# Designing a minibinder against a mycobacterial ester cyclase

The target is an ester cyclase from Mycobacterium sp., possibly a single domain of the full protein.

Target sequence: MGTTQDSKALMWRITNEIWNEGRLELIDELIAEDLVDHVETPGLEGSGRSRYRASVEMARAAFPDYQNPLDFVFGEGAFAVSYGRGTGTHQGEFFRIPPTGRKIDVPTFGILRFENGQAVERWGLADNLAMLQQLGLMG

Starting binder, a helical design of 72 residues: SADELMARFFIGIADAFEDKRGIPEYKPLIESILKFYELFERRFNGEISFEELLEAFDEEDREDIREIMEAI

Modelled complex:
Amino acid sequence: MGTTQDSKALMWRITNEIWNEGRLELIDELIAEDLVDHVETPGLEGSGRSRYRASVEMARAAFPDYQNPLDFVFGEGAFAVSYGRGTGTHQGEFFRIPPTGRKIDVPTFGILRFENGQAVERWGLADNLAMLQQLGLMG
Amino acid sequence: SADELMARFFIGIADAFEDKRGIPEYKPLIESILKFYELFERRFNGEISFEELLEAFDEEDREDIREIMEAI
């Protein structure tokens, strides 16, 4: 039971402090060095914590005003599941797409498994079709 | 509808865990995900009420679920 509340709190902290506030120094504290990251990020090399850091850096460079205000976090033991909406203005290169100047507001889902206060495994899902449509890349 | 969006949310998560089916340490999470998927689908089909749906969540989570369903 304490593990479920810890997992929910860590998910909120990772989303708010790392992704929303850009406190990338917290990645060393909250993300395991050998993170198993199931999120596919074409064009990013490496694995574990270093690849996770690169993905956050790419997202925040492409959308400097990026925010994901989570609507809820569901917890189950060592797991936390989040629902929110990724928002931002496309002002930098993103997956080899030059900046479009357009705004995104897409549902995002995150799943993290925690051990000893760190995320050790990650899954994620975003509405990529909606994002491409909002950026004007699908018609 | 909010029910349909939440059902799609949970089935999308279940698909992300397809390769973990049968692994005991993931079993409670997978069971919870599939349970919630089924509940939202039943509500979308008119088979259960919203109050019956909320009873499946822990009491401390019910207000959050109510708020998100009203927002979407």

The site lies mostly on the target's strands, taking in D71 to E76, F79, V81, Y83 and residues between P107 and L125, with Q5 and K8 on a nearby helix.

Every structure and binding outcome here is a computer prediction, and none is measured in an assay. The starting binder, which has no reliably predicted position on the target, is the first lead. Each mutant is built on the current lead and compared with it.

## 1. F17Y

Should F17Y, in helix 1, be considered a predicted gain-of-binding variant?

Result: No, it is predicted to lose binding. Tyrosine adds a hydroxyl to the ring, but neither version settles into a dependable pose, so no contact explains the loss. F17 stays.

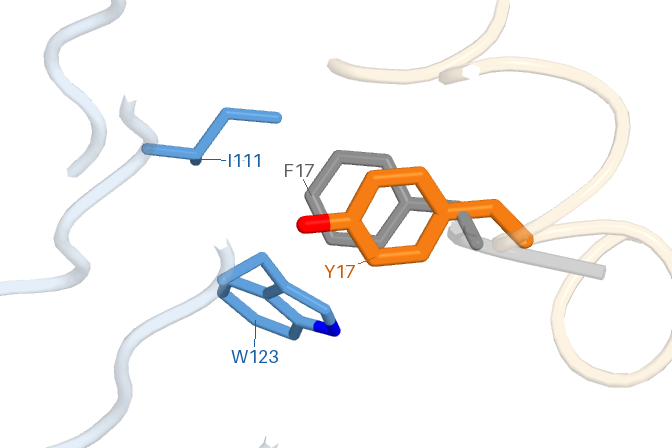
F17Y near target I111 and W123, with the old side chain gray, the new one orange and target residues blue, as in all the close-ups. Here and below, any dashes link polar atoms that lie close in one sampled model; the text counts only contacts that most of the models share.

## 2. F36Y

Is the F36Y mutant, altered in helix 2, expected to hold the target more tightly?

Result: Seemingly yes. The binder now takes up a defined position, with Y36 resting against target F74. An aromatic ring suits that neighbor, though phenylalanine has one too, and no contact shows why the hydroxyl helps. This mutant becomes the current lead.

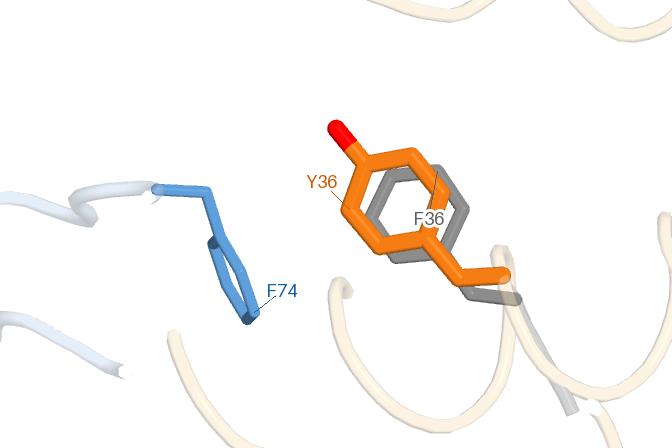
F36Y beside target F74.

## 3. F9L, G12V and D64Y

With F9L and G12V in helix 1 and D64Y in helix 4, how does this mutant stack up on predicted binding?

Result: Far behind the current lead, and without a trustworthy pose. In the lead, F9 lies against target Y83 and F109, while G12 grazes target L125 and D64 grazes target D71. Losing an aromatic ring could weaken the packing, and either enlarged side chain could crowd the interface. These effects cannot be separated, and none of the substitutions is kept.

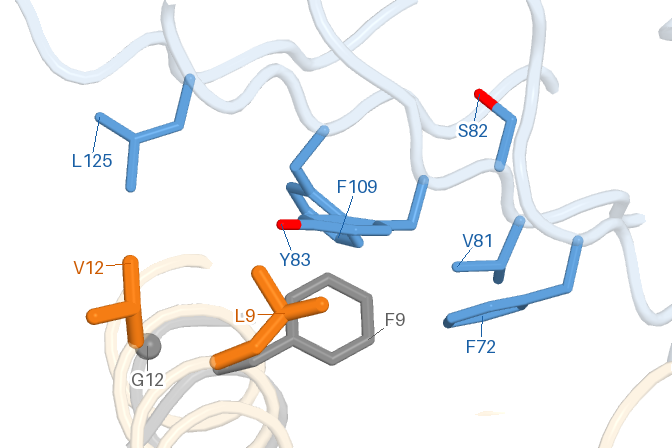
F9L and G12V among target residues including Y83, F109 and L125.

## 4. L29F and I68V

Consider L29F in helix 2 together with I68V in helix 4: does predicted binding drop?

Result: No, it climbs. L29 touches target E76 and F79, and the larger F29 also reaches target F74, V81 and I111, plausibly filling a hydrophobic patch. V68 keeps isoleucine's contacts with target D71 and F72 and adds Y83.

Elsewhere, binder M6 meets target F72 as binder F57 and D61 leave it, and binder S32 and I33 settle against target E76 and F74, respectively. Neither substitution can take sole credit, and both carry forward.

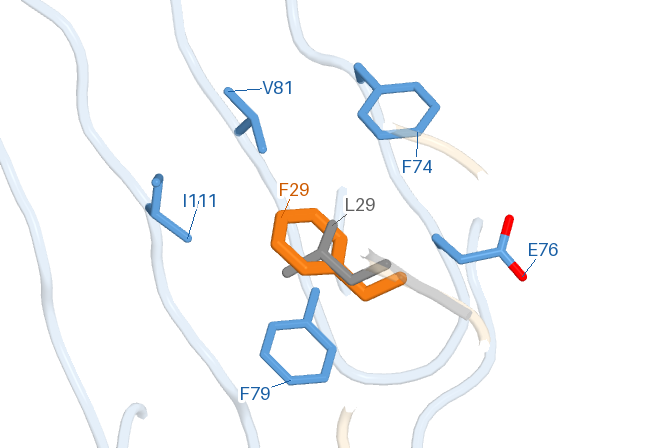
L29F with target F74, E76, F79, V81 and I111.

## 5. E25Q, F29Y and D64N

Does combining E25Q and F29Y in helix 2 with D64N in helix 4 make a predicted gain-of-binding variant?

Result: No, predicted binding falls steeply, and the pose becomes uncertain. E25Q removes the charge behind a salt bridge to target R113, though that charge also sits near the like-charged target E115. F29Y brings a hydroxyl to a largely hydrophobic patch. D64N neutralizes a residue that only brushes target D71 and F72. The lost bridge and the hydroxyl are both reasonable suspects. The current lead is unchanged.

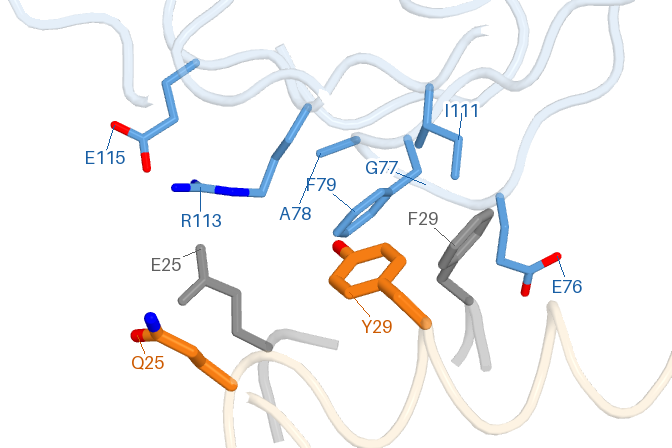
F29Y and E25Q near target E76, F79, I111, R113 and E115.

## 6. M6I, E25A and I33L

With M6I in helix 1 and E25A and I33L in helix 2, is the modelled grip tighter?

Result: Seemingly not; it loosens greatly, leaving no reliable pose. In the lead, M6 rests on target F72 and I33 on target F74. Their replacements are still hydrophobic but differently shaped, while alanine cannot form E25's salt bridge to target R113. This mutant and the previous one both remove that charge, which suggests it matters without isolating it. All three substitutions are dropped.

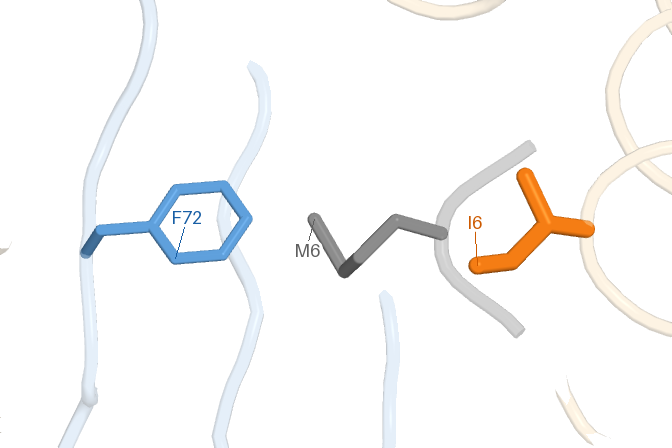
M6I beside target F72, with the mutant laid onto the earlier design's pose.

## 7. D61E

How does D61E, in helix 4, compare with the current lead on predicted binding?

Result: Roughly level. Both acids form a salt bridge with target K8, and the longer glutamate also reaches target F74. Binder D64 packs against target F72, but binder S32 loses its hydrogen bond to target E76. The gains and the loss may cancel, and the lead keeps D61.

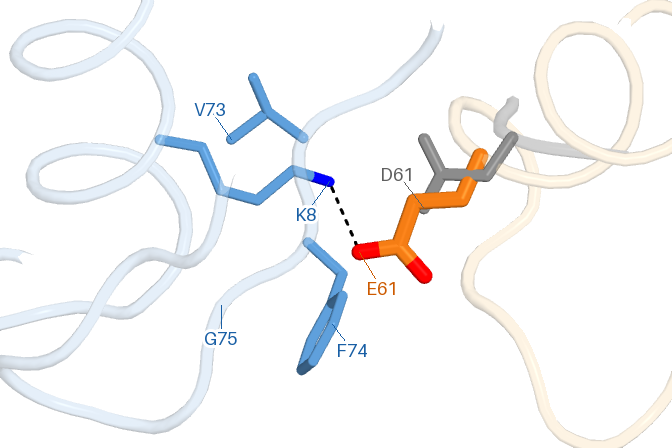
D61E with target K8, V73, F74 and G75.

## 8. F50L

Judge F50L, in helix 3: does computed binding drop?

Result: No, it rises. Neither residue makes lasting contact with the target, so the effect is probably indirect. Helix 1 does gain contacts: binder L5 meets target P107, and binder M6 meets target Y83 and F109. The smaller leucine may let the binder's helices sit differently against one another. F50L joins the current lead.

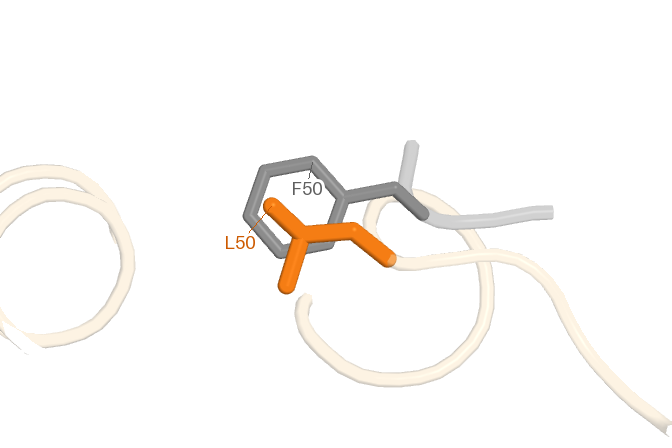
F50L, with no target residue close enough to be drawn.

## 9. Y36E

Should Y36E, in helix 2, count as a gain-of-binding variant in the predictions?

Result: No, it loses predicted binding. Glutamate still touches target F74, but a charged, flexible chain is probably a poorer partner for that ring than tyrosine. Binder F10 also leaves target F74, and binder S32 loses its hydrogen bond to target E76, although binder L5 gains target Y83. Y36 stays.

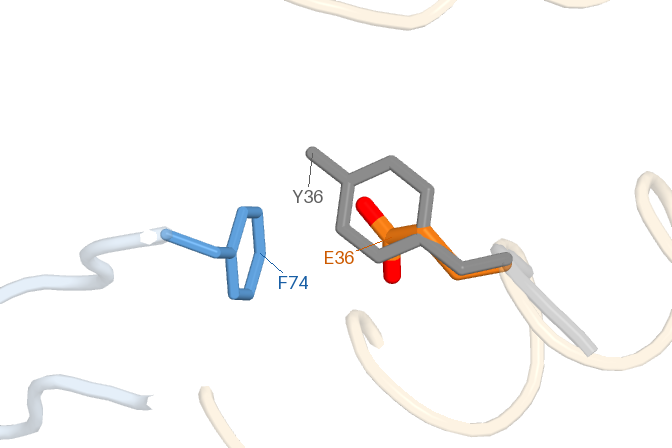
Y36E beside target F74.

## 10. K20H, Y26T and S32Y

Is a mutant with K20H in helix 1 and Y26T and S32Y in helix 2 expected to hold on more tightly?

Result: Seemingly not; its predicted grip is far weaker, with no dependable pose. In the lead, K20 forms a salt bridge with target E121. Y26 hydrogen-bonds to that same glutamate and lies against target F79, R113 and W123, while S32 hydrogen-bonds to target E76.

Threonine is too short to replace the ring, histidine is usually uncharged, and tyrosine needs much more room than serine. Any of these could contribute, and none is retained.

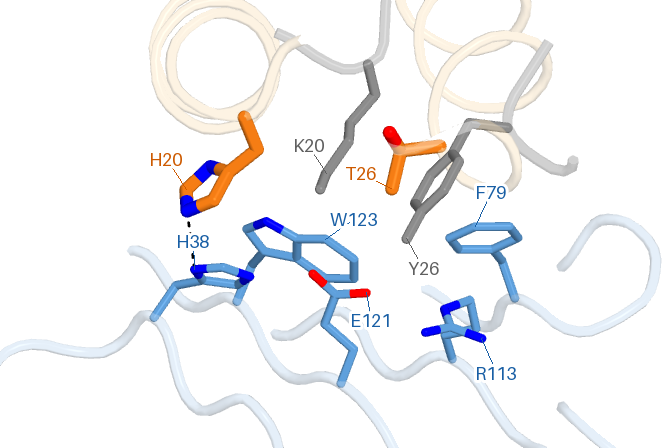
Y26T and K20H near target F79, R113, E121 and W123.

## 11. A16M, D58E and D61E

Where does a mutant with A16M in helix 1, D58E in a loop and D61E in helix 4 stand on predicted binding?

Result: Ahead of the current lead. A16 scarcely reaches target W123, whereas methionine packs against its broad ring. E61 keeps the salt bridge to target K8 and packs against both K8 and F74. Position 58 has no persistent target contact with either acid, and binder I13 loses target L125.

Since D61E alone is neutral in an earlier lead, M16 is a plausible contributor, but it is not isolated here. All three carry forward.

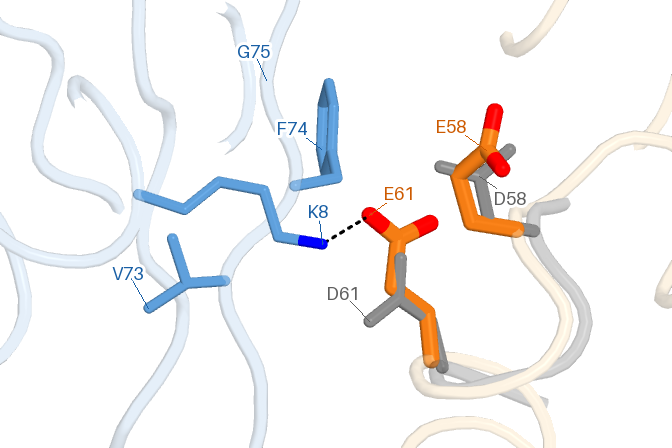
D61E and D58E, shown with target K8, V73, F74 and G75.

## 12. K20L

Does predicted binding drop with K20L, in helix 1?

Result: No, it holds about steady. In this lead, K20 only skims target E121, and leucine only skims target W123. Binder L5 picks up target Y83. Position 20 appears peripheral at this stage, which would explain why trading a charge for a hydrophobic group matters little. The lead keeps K20.

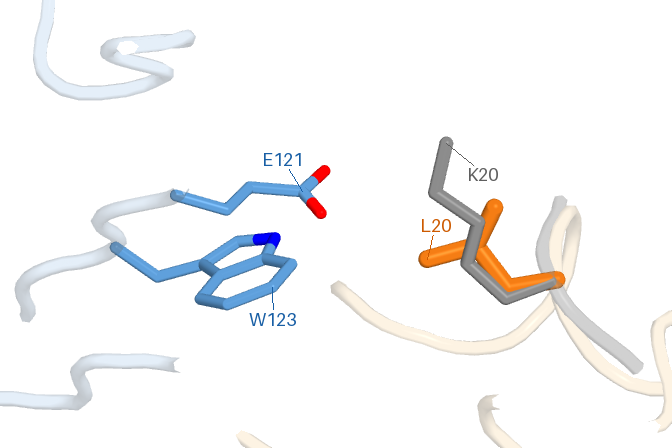
K20L near target E121 and W123.

## 13. M16I

Is M16I, in helix 1, a predicted gain-of-binding variant?

Result: No, modelled binding weakens. Isoleucine still packs against target W123, but binder Y26 loses its packing against target E121. Being hydrophobic is apparently not enough here: methionine's long, flexible chain may fit the ring better than one that branches near the backbone. M16 stays.

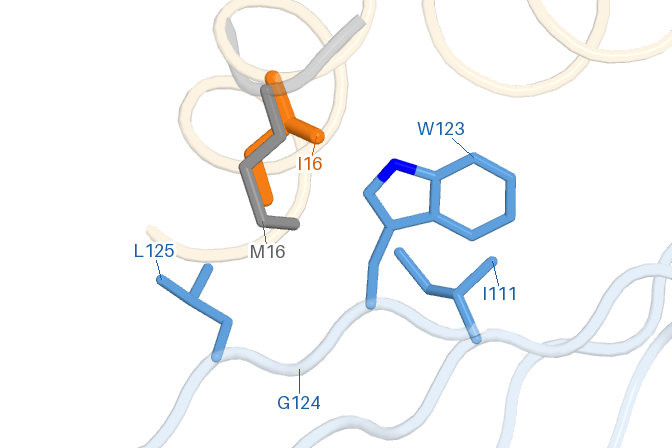
M16I with target I111, W123, G124 and L125.

## 14. F10V

Does F10V, in helix 1, give a tighter predicted hold on the target?

Result: Seemingly not; the grip loosens. F10 lies against target F74, while the much smaller valine makes no consistent target contact. Binder M6 also loses target F72, although binder M16 gains target L125. The position probably needs a large side chain to span the gap, and F10 remains.

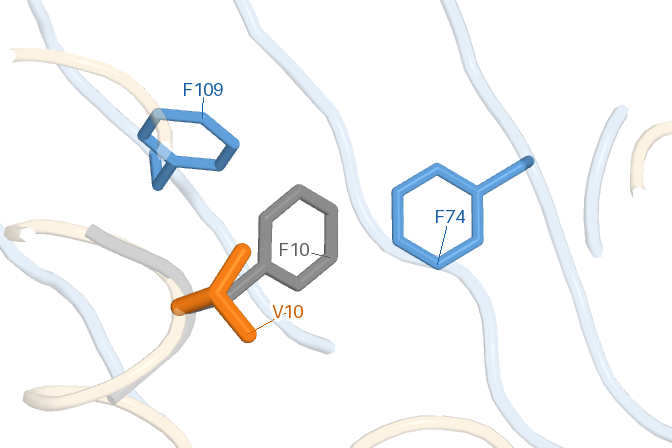
F10V near target F74 and F109.

## 15. E61R

How does E61R, in helix 4, measure up to the current lead on computed binding?

Result: Far behind it. E61 packs against target K8 and F74 and forms a salt bridge with K8. Arginine gives these up for a hydrogen bond to the backbone of target G75 and a salt bridge with target E76, while binder M16 gains target L125. The new pairing apparently cannot replace the old one, and a positive charge near target K8 may add repulsion. E61 stays.

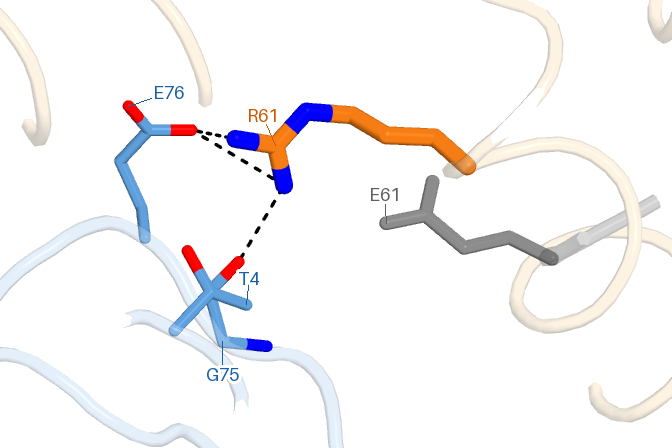
E61R with target T4, G75 and E76, the old binder laid onto the new pose.

## 16. F17Y

Judge F17Y in helix 1 again, now on the current lead: does predicted binding drop?

Result: Yes, sharply. Both rings pack against target W123, and binder M16 gains target L125, so the contacts do not explain the loss. The hydroxyl may be poorly accommodated in hydrophobic surroundings, which would also fit its loss on the starting binder. F17 is kept.

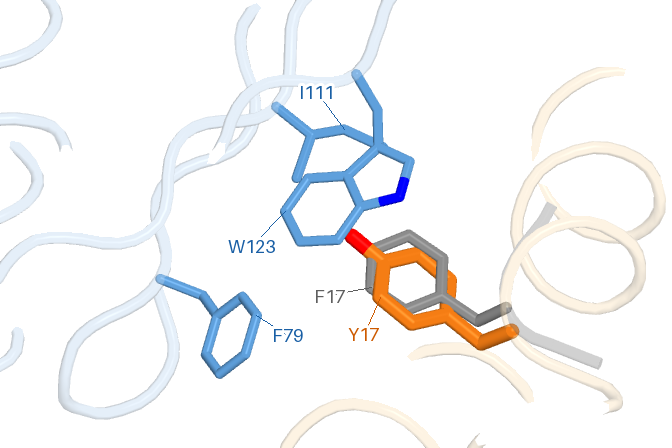
F17Y with target F79, I111 and W123.

## 17. S32R

Should S32R, in helix 2, be considered a predicted gain-of-binding variant?

Result: Yes, it is predicted to gain binding. Serine hydrogen-bonds to target E76. Arginine forms a salt bridge with that residue and lays its long chain against both E76 and target F74, so it probably helps through charge and packing together. Unlike R61, it reaches target E76 without giving up the bridge to target K8. This mutant becomes the current lead.

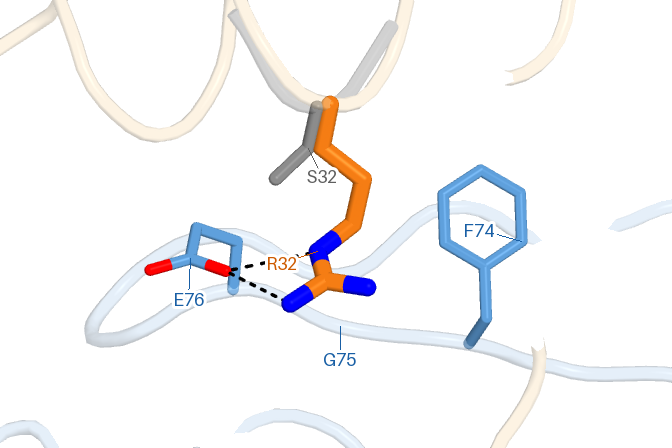
S32R with target F74, G75 and E76.

## 18. E61Q

Is the E61Q mutant, altered in helix 4, expected to grip more tightly?

Result: Seemingly not; its hold weakens. Glutamine is about the size of glutamate but uncharged. The salt bridge to target K8 and the packing against K8 and F74 give way to a hydrogen bond with the backbone of target V73. Binder Y26 also loses its packing against target E121.

Aspartate and glutamate perform alike here, while glutamine and arginine lose ground, suggesting that negative charge is what counts. E61 stays.

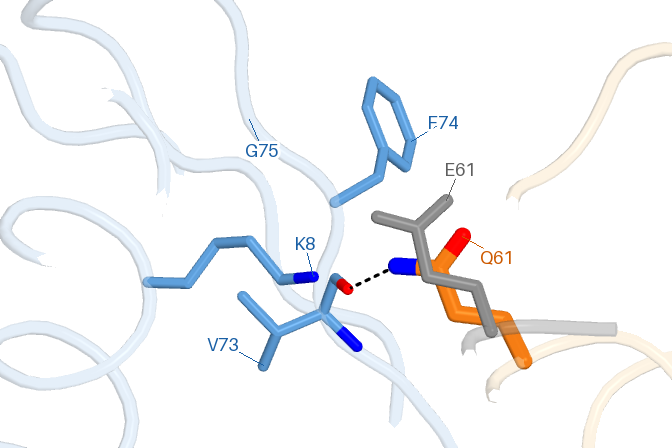
E61Q with target K8, V73, F74 and G75.

## The final design

The best design overall is the lead from mutant 17, carrying A16M, L29F, S32R, Y36 from F36Y, F50L, D58E, D61E and I68V. It is predicted to bind far better than the starting binder, with a confidently modelled interface.

Final sequence: SADELMARFFIGIADMFEDKRGIPEYKPFIERILKYYELFERRFNGEISLEELLEAFEEEEREDIREVMEAI

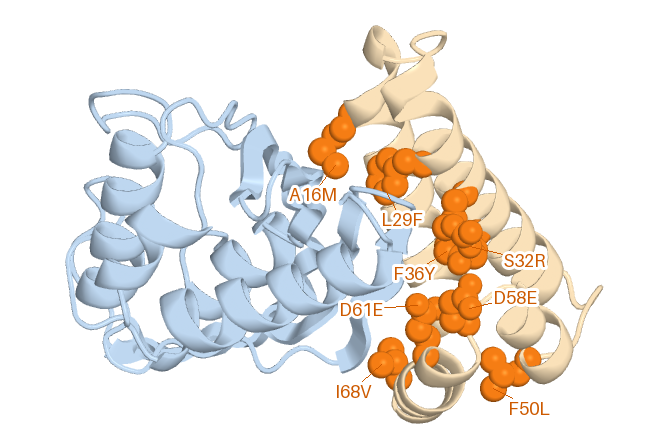
The final complex, with the target pale blue, the binder pale orange and side chains that differ from the start as orange spheres.

## What this target wants from a binder

The predictions favor large hydrophobic side chains across the target's strands. In helix 1, binder M6, F9, F10 and I13 surround target F109, with F10 also reaching target F74, while M16 and F17 cover target W123. In helix 2, F29 lies on target F79, V81 and I111, and I33 and Y36 rest on target F74. Binder Y26 combines ring packing with a hydrogen bond to target E121. In helix 4, D64, I65 and V68 meet target F72.

Around this core, the predictions favor complementary charges: an acid at binder position 61 for target K8, and arginine at 32 for target E76. Binder E60 also pairs with target K8, and binder E25 with target R113. Support for E25, like that for M6, F9, Y26, F29 and I33, comes from contacts and combined substitutions only. Away from the interface, leucine is preferred to phenylalanine at binder position 50.

The predictions argue against shrinking F10, replacing M16 with isoleucine, adding a hydroxyl to F17, placing an acid at 36, and removing or reversing the charge at 61.